Designing a minibinder for an iron-sulfur cluster binding protein

Cysteine-rich loops pose an awkward chemical problem: they mix exposed backbone groups with small hydrophobic side chains, so a binder has to cover the greasy parts without stranding the polar ones. The target here, an iron-sulfur cluster binding protein from Synechococcales, presented such loops alongside short helices and strands.

Target sequence: MKRRLTIHFPRETVHHPITYRLAVDFDIAAKILRAQIAPNQSGTMVVELSGDIDELDAAEQWLEDLGLGLDRAPGEIRIDRSRCVDCGICASVCPSGALRSRPPAWRLEFRAQHCLVCEQCIPSCPVDAIDLVLEAR

The starting design was a 68-residue minibinder that met this surface with two helices: NHRIRRLMRRVRRKFLQTEAHLFRLFLFAQNNSDSGRMRRYYFEDYMHQIDRLYTNYYRNMDKIAALL

This is the structural model for those sequences.
């Protein structure tokens, strides 16, 4: 089971070894997709967590108990195919393979069912063809 | 062709920015890893991302340049 979370670290919490504790205490692999650390040591981290559903639920509770903010990103990625030039840069940053570019045509493919909504692809597009749509389910 | 050359410059710029972003993300992950298993995992992930980025860039830049 895979989940994408945005974790907000209040000041003085950035040094918590959460990736170690997730692996050791919950058997959860954490893949860091995006990170930003401010000089005052507050921060934001987008992670992909892989583990059993019960362990994921317990780990999310533990993260909240530490005082970290969690955001389970709703919405979907949408690609404007008319603007896309098949450069493949977004596929290179896509952690799940939802965006991929393969031979022989190297045409950008998007498999929405694999998308983790991590948003890494949006700033990578040279023609601004990728958006987050925050529409309700 | 002016439009094609502009597109190539934009793609090149995003390629360089994305490469730098992936490296910074890798460094952050290393700094937040407490075990060799997790550090090895993040290193392998970074290497795969970089390989895909370079492969896609060179092959697609050749494709775009052929439009000139």
């Amino acid at each position: 089971m895979k989940r994408r979370l945005t974790i907000h670290f209040p000041r003085e919490t950035v040094h918590h070894p959460i990736t170690y504790r997730l692996a050791v205490d919950f058997d959860i692999a954490a893949k860091i997709l995006r990170a930003q650390i401010a000089p005052n040591q507050s921060g934001t981290m987008v992670v992909e967590l892989s583990g059993d559903i019960d362990e994921l639920d317990a780990a999310e509770q533990w993260l909240e108990d530490l005082g970290l903010g969690l955001d389970r990103a709703p919405g979907e990625i949408r690609i404007d195919r008319s603007r896309c030039v098949d450069c493949g840069i977004c596929a290179s940053v896509c952690p799940s393979g939802a965006l991929r570019s393969r031979p022989p045509a190297w045409r950008l493919e998007f498999r929405a069912q694999h998308c983790l909504v991590c948003e890494q692809c949006i700033p990578s597009c040279p023609v601004d063809a990728i958006d987050l749509v925050l529409e309700a389910r | 062709n002016h439009r094609i050359r502009r597109l190539m410059r934009r793609v090149r710029r995003k390629f360089l920015q994305t490469e730098a972003h992936l490296f910074r993300l890798f460094l952050f992950a290393q700094n937040n890893s407490d075990s060799g298993r997790m550090r090895r995992y993040y290193f392998e992930d970074y290497m795969h991302q970089i390989d895909r980025l370079y492969t896609n860039y060179y092959r697609n830049m050749d494709k775009i340049a052929a439009l000139l």

Every structure and binding effect below was computed, and none was measured. Each variant was compared with the parent sequence, meaning the best design up to that point.

1. Given phenylalanine 28 to tryptophan, aspartate 34 to valine, glutamine 49 to histidine and leucine 53 to threonine, the variant was expected to fall short of the parent sequence in binding. The binder's Phe28 had rested on target Ala35, Ile37 and Met45, its Asp34 on target Tyr20, and its Leu53 on target Ile89 and Ser92. The variant could not be placed reliably, and no single mutation could be blamed.

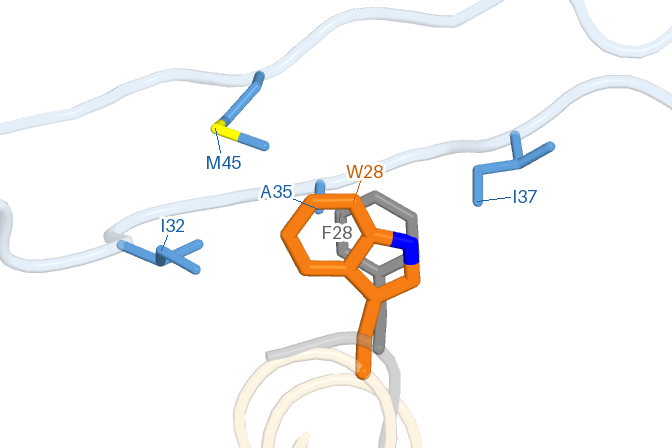
Phenylalanine 28 to tryptophan near target Ala35, Ile37 and Met45, with the old side chain gray, the new one orange and target residues blue. Throughout, dashed lines are the polar contacts of just the one model drawn; the text goes by what most predictions agree on, which may be fewer bonds.

2. On a quick pass, arginine 59 to leucine seemed neutral for predicted binding. Both side chains lay against target Trp106, suggesting that this contact did not need a positive charge. Arginine stayed.

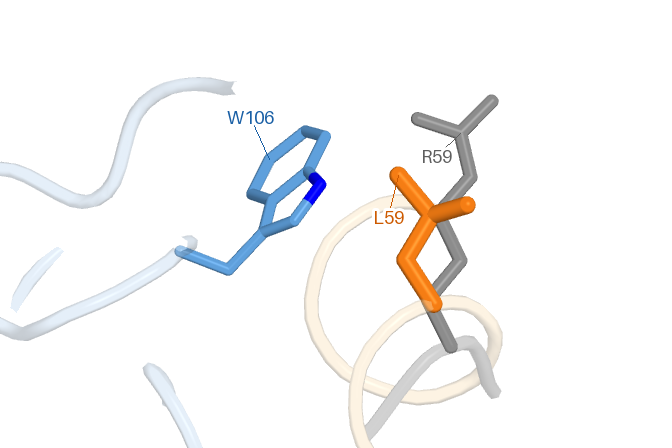
Arginine 59 to leucine beside target Trp106.

3. In terms of predicted binding, aspartate 34 to tyrosine with glutamine 49 to histidine was a large improvement. In the binder's loop, Tyr34 kept the contact with target Tyr20 and added Pro17. Where binder Gln49 had only grazed the surface, histidine hydrogen-bonded to target Lys31 and the backbone of Ser92. Either mutation could have driven the gain, and both were carried forward.

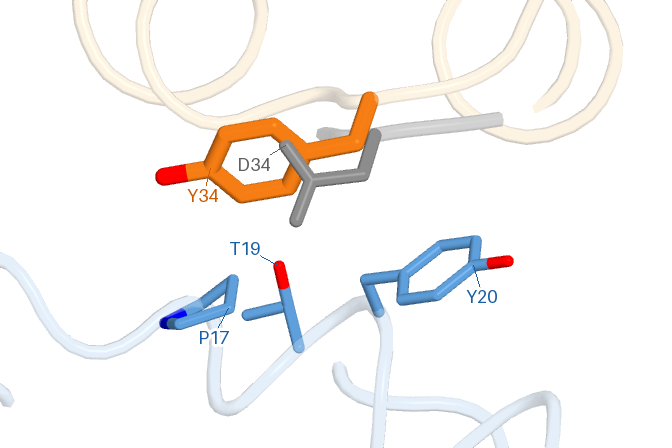
Aspartate 34 to tyrosine near target Pro17, Thr19 and Tyr20.

4. For the aspartate 45 to tryptophan variant, computed affinity declined sharply. The binder's Asp45 had formed a salt bridge with target Lys31, which a bulky, neutral indole cannot do. That may explain the loss, although the variant gave no dependable bound structure to inspect.

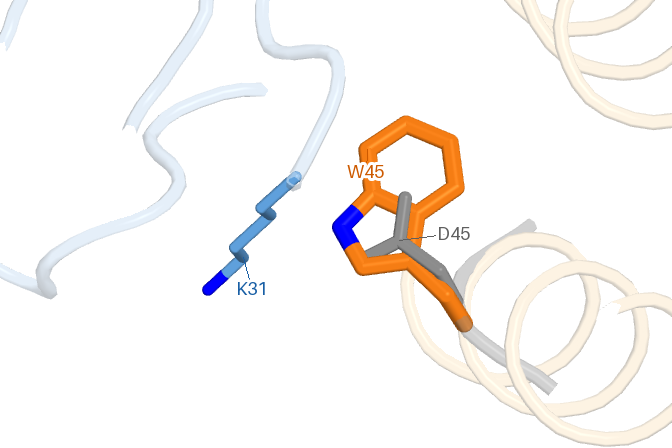
Aspartate 45 to tryptophan beside target Lys31.

5. With phenylalanine 15 to leucine, modelled binding went down. Both residues only brushed target Ile89, so direct contact did not explain it. Elsewhere, binder Asp45 lost its packing against target Lys31 and binder His49 lost its hydrogen bond to that lysine, hinting at a shift in how the helices sat.

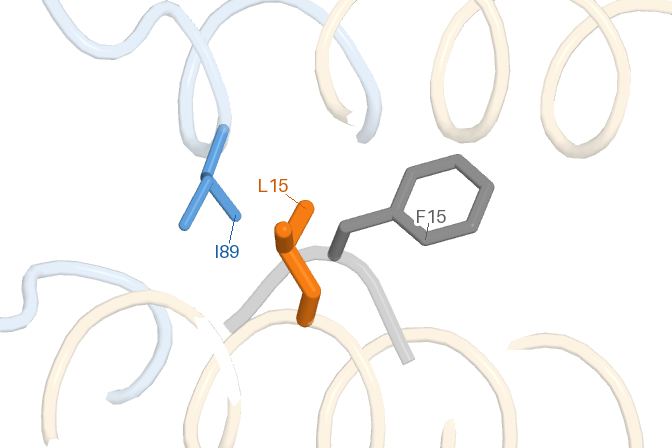
Phenylalanine 15 to leucine beside target Ile89.

6. With arginine 10 to methionine and alanine 29 to tyrosine, the predicted interaction lost strength. Binder Met10 still touched target Pro126 but gave up arginine's hydrogen bond to that backbone and its salt bridge with target Asp128. Binder Tyr29 gained packing on target Ile32 and a hydrogen bond to the Ala35 backbone, while the salt bridge to target Lys31 disappeared. The new contacts apparently did not repay the losses.

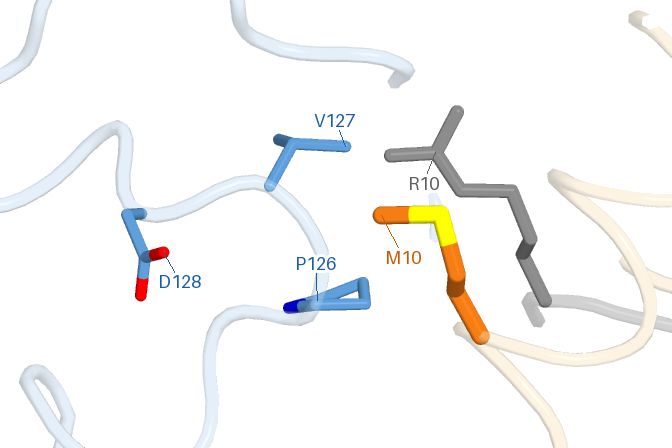
Arginine 10 to methionine near target Pro126, Val127 and Asp128.

7. Given histidine 21 to leucine, the variant was expected to bind far more weakly than the parent sequence. A hydrogen bond to target Gln120 became simple packing, and binder Asp45 and His49 again loosened their hold on target Lys31. A purely nonpolar side chain was probably a poor neighbor for the glutamine's amide.

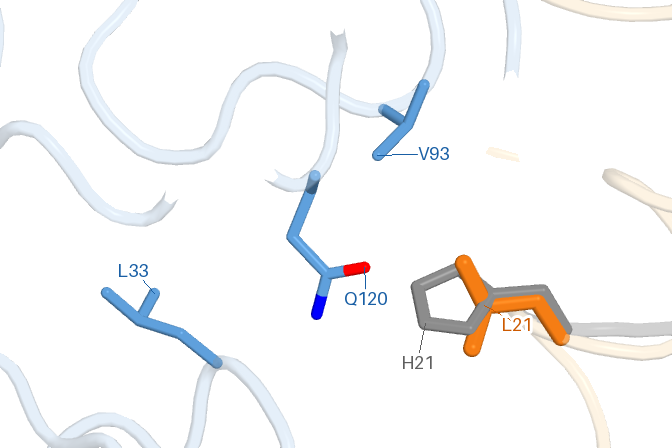
Histidine 21 to leucine near target Leu33, Val93 and Gln120.

8. At a glance, phenylalanine 15 to isoleucine seemed to hurt predicted binding. Isoleucine made fuller contact with target Ile89, yet contacts with target Lys31 were lost, as was the hydrogen bond from binder Asn56 to target Ser92. Since leucine had also fared worse, the aromatic ring may have supported the binder's own shape.

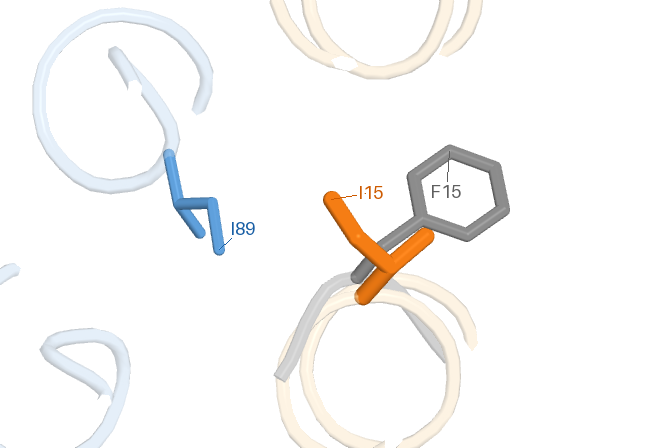
Phenylalanine 15 to isoleucine beside target Ile89.

9. For modelled binding, combining phenylalanine 15 to isoleucine, leucine 25 to aspartate, tyrosine 34 to phenylalanine and tyrosine 42 to phenylalanine was a long step backward. Binder Asp25 gained a salt bridge with target Arg34. However, binder Phe34 left target Pro17 and Tyr20, binder Phe42 lacked the hydroxyl that had bonded to the target's Ala30 backbone, and the hydrogen bond to target Gln120 vanished. Only the isoleucine had been tested alone, and it had already been unfavorable.

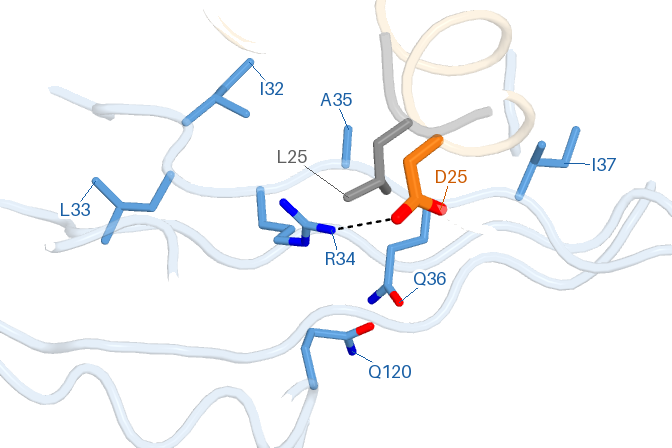
Leucine 25 to aspartate near target Leu33, Arg34, Ala35 and Gln36.

10. For the asparagine 60 to phenylalanine variant, predicted affinity improved greatly. Asparagine had packed only against target Cys87, whereas the ring spread across Val85, Asp86 and Cys87. A broad, flat side chain seemed to suit this loop, enough to outweigh the lost hydrogen bond between binder Asn56 and target Ser92. This variant became the parent sequence.

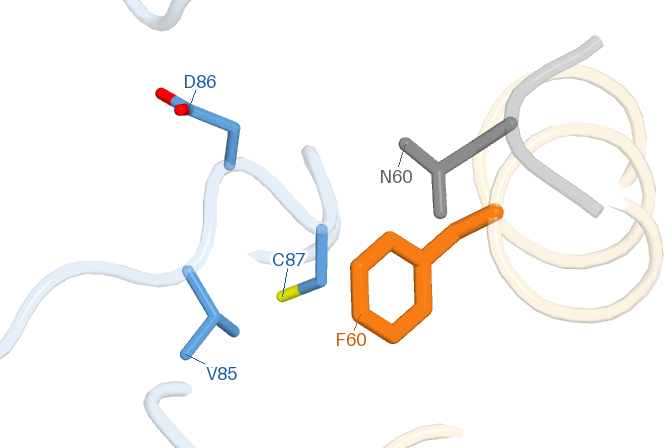
Asparagine 60 to phenylalanine near target Val85, Asp86 and Cys87.

11. With threonine 18 to isoleucine, tyrosine 34 to leucine, tyrosine 41 to aspartate and phenylalanine 60 to leucine, computed binding dropped steeply. No trustworthy placement emerged. In the parent sequence, Thr18 had touched target Ile89, Tyr41 had skimmed target Lys31, and Tyr34 no longer had a stable partner. Removing the binder's Phe60 ring plausibly contributed, but its share could not be separated here.

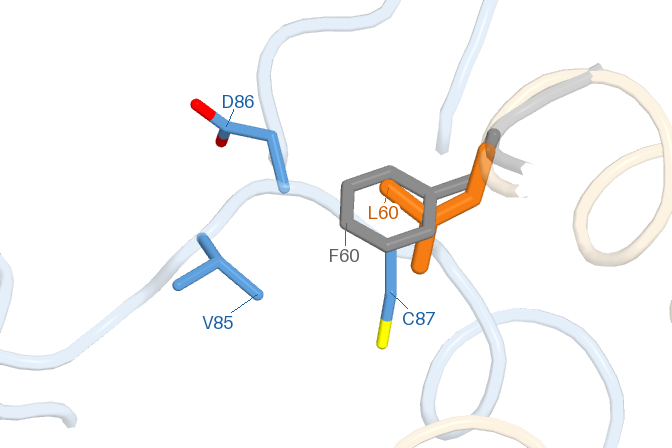
Phenylalanine 60 to leucine near target Val85, Asp86 and Cys87, with the variant laid onto the earlier design's pose.

12. The modelled interaction of the leucine 53 to valine variant lost strength against the parent sequence. The shorter side chain kept target Ser92 but no longer reached Ile89, suggesting that hydrophobic reach mattered. Nearby hydrogen bonds rearranged, and binder Arg10 lost its polar links to target Pro126 and Asp128.

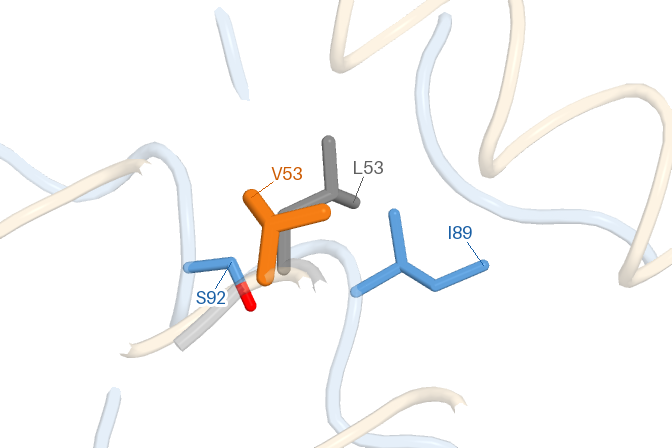
Leucine 53 to valine near target Ile89 and Ser92.

13. Given tyrosine 34 to serine, the variant was expected to roughly equal the parent sequence in binding. Tyrosine had no persistent contact by this stage, and serine only brushed target Tyr20, so the ring looked dispensable. The parent sequence was unchanged.

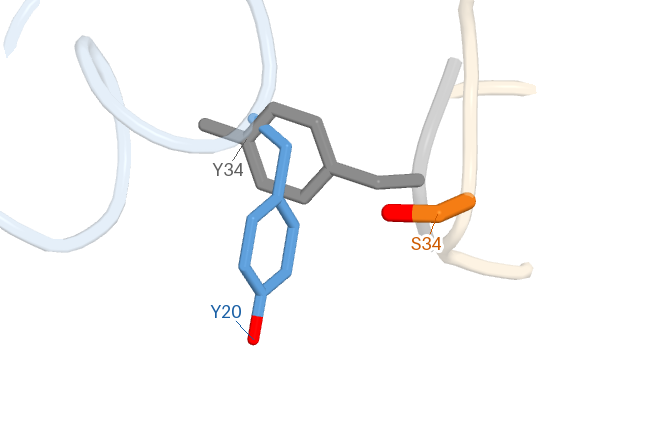
Tyrosine 34 to serine beside target Tyr20, with the old binder laid onto the new pose.

14. On a quick look, arginine 59 to tyrosine seemed to leave predicted binding about where it was. Like arginine and leucine, tyrosine leaned on target Trp106, which apparently accepted quite different side chains. The mutation was not kept.

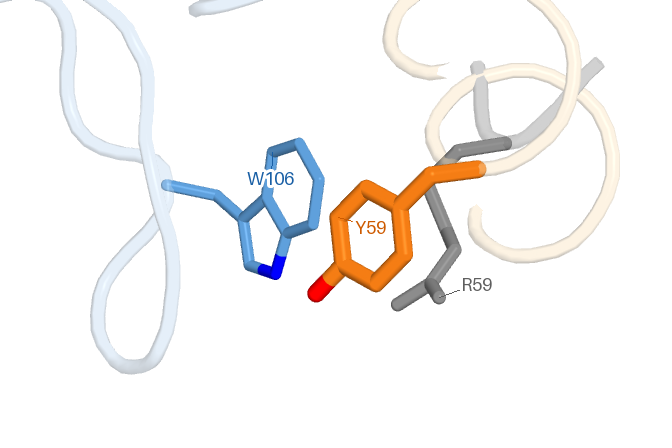
Arginine 59 to tyrosine beside target Trp106.

15. In terms of computed binding, histidine 21 to glutamine, tyrosine 34 to glutamine, histidine 49 to tyrosine and asparagine 56 to glutamine together were neither a gain nor a loss. Binder Gln21 let go of target Gln120, while binder Gln34 met target Tyr20. The binder's Tyr49 hydrogen-bonded to target Lys31 and covered Val93 and Pro95, and its longer Gln56 reached target Ser101 and Trp106. Gains may have offset losses, and none of the four was retained.

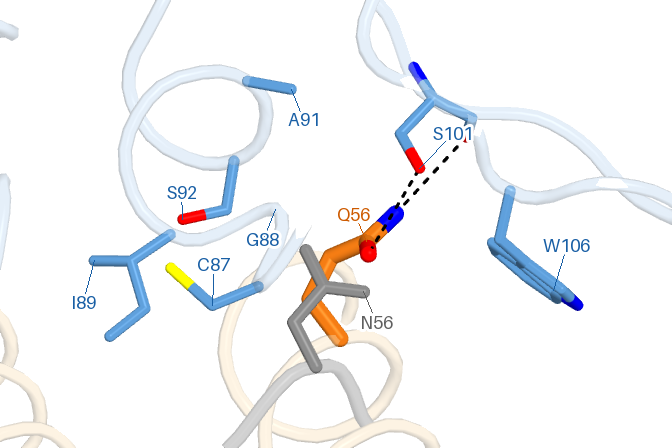
Asparagine 56 to glutamine near target Gly88, Ser92, Ser101 and Trp106.

16. For the variant with threonine 18 to leucine and leucine 53 to tyrosine, predicted affinity declined severely. Both original residues had packed against target Ile89, and neither replacement did: binder Leu18 met target Ser124 instead, and binder Tyr53 kept only target Ser92. The larger pair may not have fitted around the isoleucine.

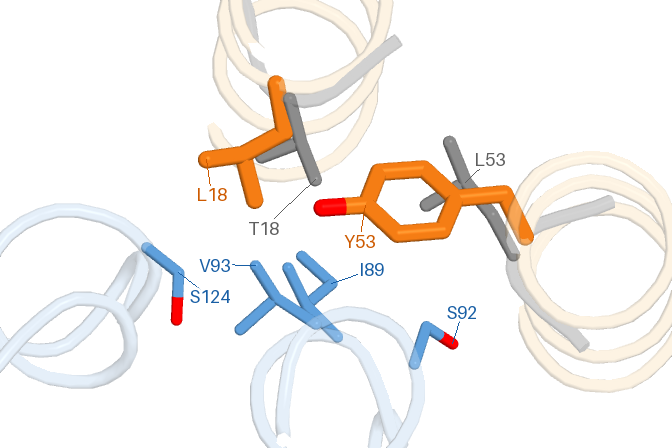
Threonine 18 to leucine and leucine 53 to tyrosine near target Ile89, Ser92, Val93 and Ser124.

17. With leucine 25 to glutamate, asparagine 32 to histidine, tyrosine 34 to aspartate and arginine 52 to isoleucine, modelled binding went up. Binder Ile52 covered target Ala91 as well as Ser92, while the other three made only glancing contacts. Extra hydrophobic packing may have helped, as may attraction between binder Glu25 and target Arg34, but neither was isolated. All four entered the parent sequence.

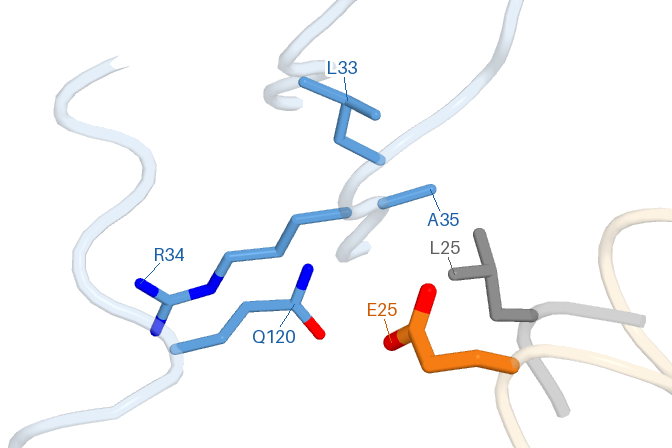
Leucine 25 to glutamate near target Arg34, Ala35 and Gln120.

18. The predicted interaction of the phenylalanine 60 to leucine variant weakened relative to the parent sequence. Leucine touched target Cys87 but not Val85 or Asp86, and binder Asn56 lost its hydrogen bond to the target's Gly88 backbone. Hydrophobicity without the ring's breadth appeared insufficient, and phenylalanine stayed.

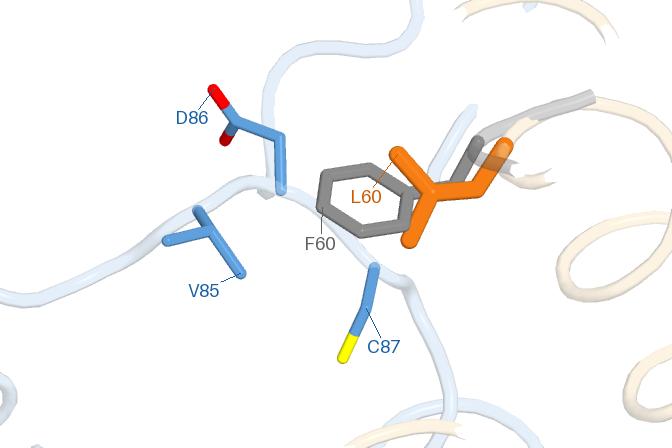
Phenylalanine 60 to leucine near target Val85, Asp86 and Cys87.

The best design overall was variant 17, predicted to bind far better than the start: NHRIRRLMRRVRRKFLQTEAHLFREFLFAQNHSDSGRMRRYYFEDYMHHIDILYTNYYRFMDKIAALL

It differed from the starting binder by Glu25, His32, His49, Ile52 and Phe60, with position 34 back at aspartate.

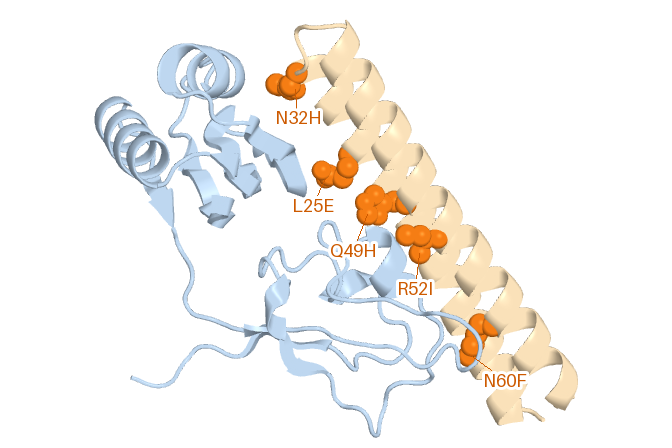
The final complex, with the target pale blue, the binder pale orange and side chains that differ from the start as orange spheres.

Against this target, the predictions favored close packing along its Val85 to Val93 stretch. That meant an aromatic ring at binder position 60 over target Val85 to Cys87, with the binder's Leu53 and small Thr18 against target Ile89. Binder His49 and Ile52 sat on target Ser92, though each arrived with other mutations. The binder's Lys14 on the target's Pro123 to Pro126 segment, Phe28 on target Ala35 and Met45, and Asn56 on target Gly88 also carried the interface, but were never varied alone.

The predictions further favored a polar residue at binder position 21 facing target Gln120, phenylalanine at 15, and aspartate over tryptophan at 45, although that salt bridge was not among the final contacts. Binder positions 34 and 59 tolerated variety. The changes to avoid were aliphatic replacements at 15, 21 or 60, a shorter side chain at 53, and added bulk at 18 and 53 together.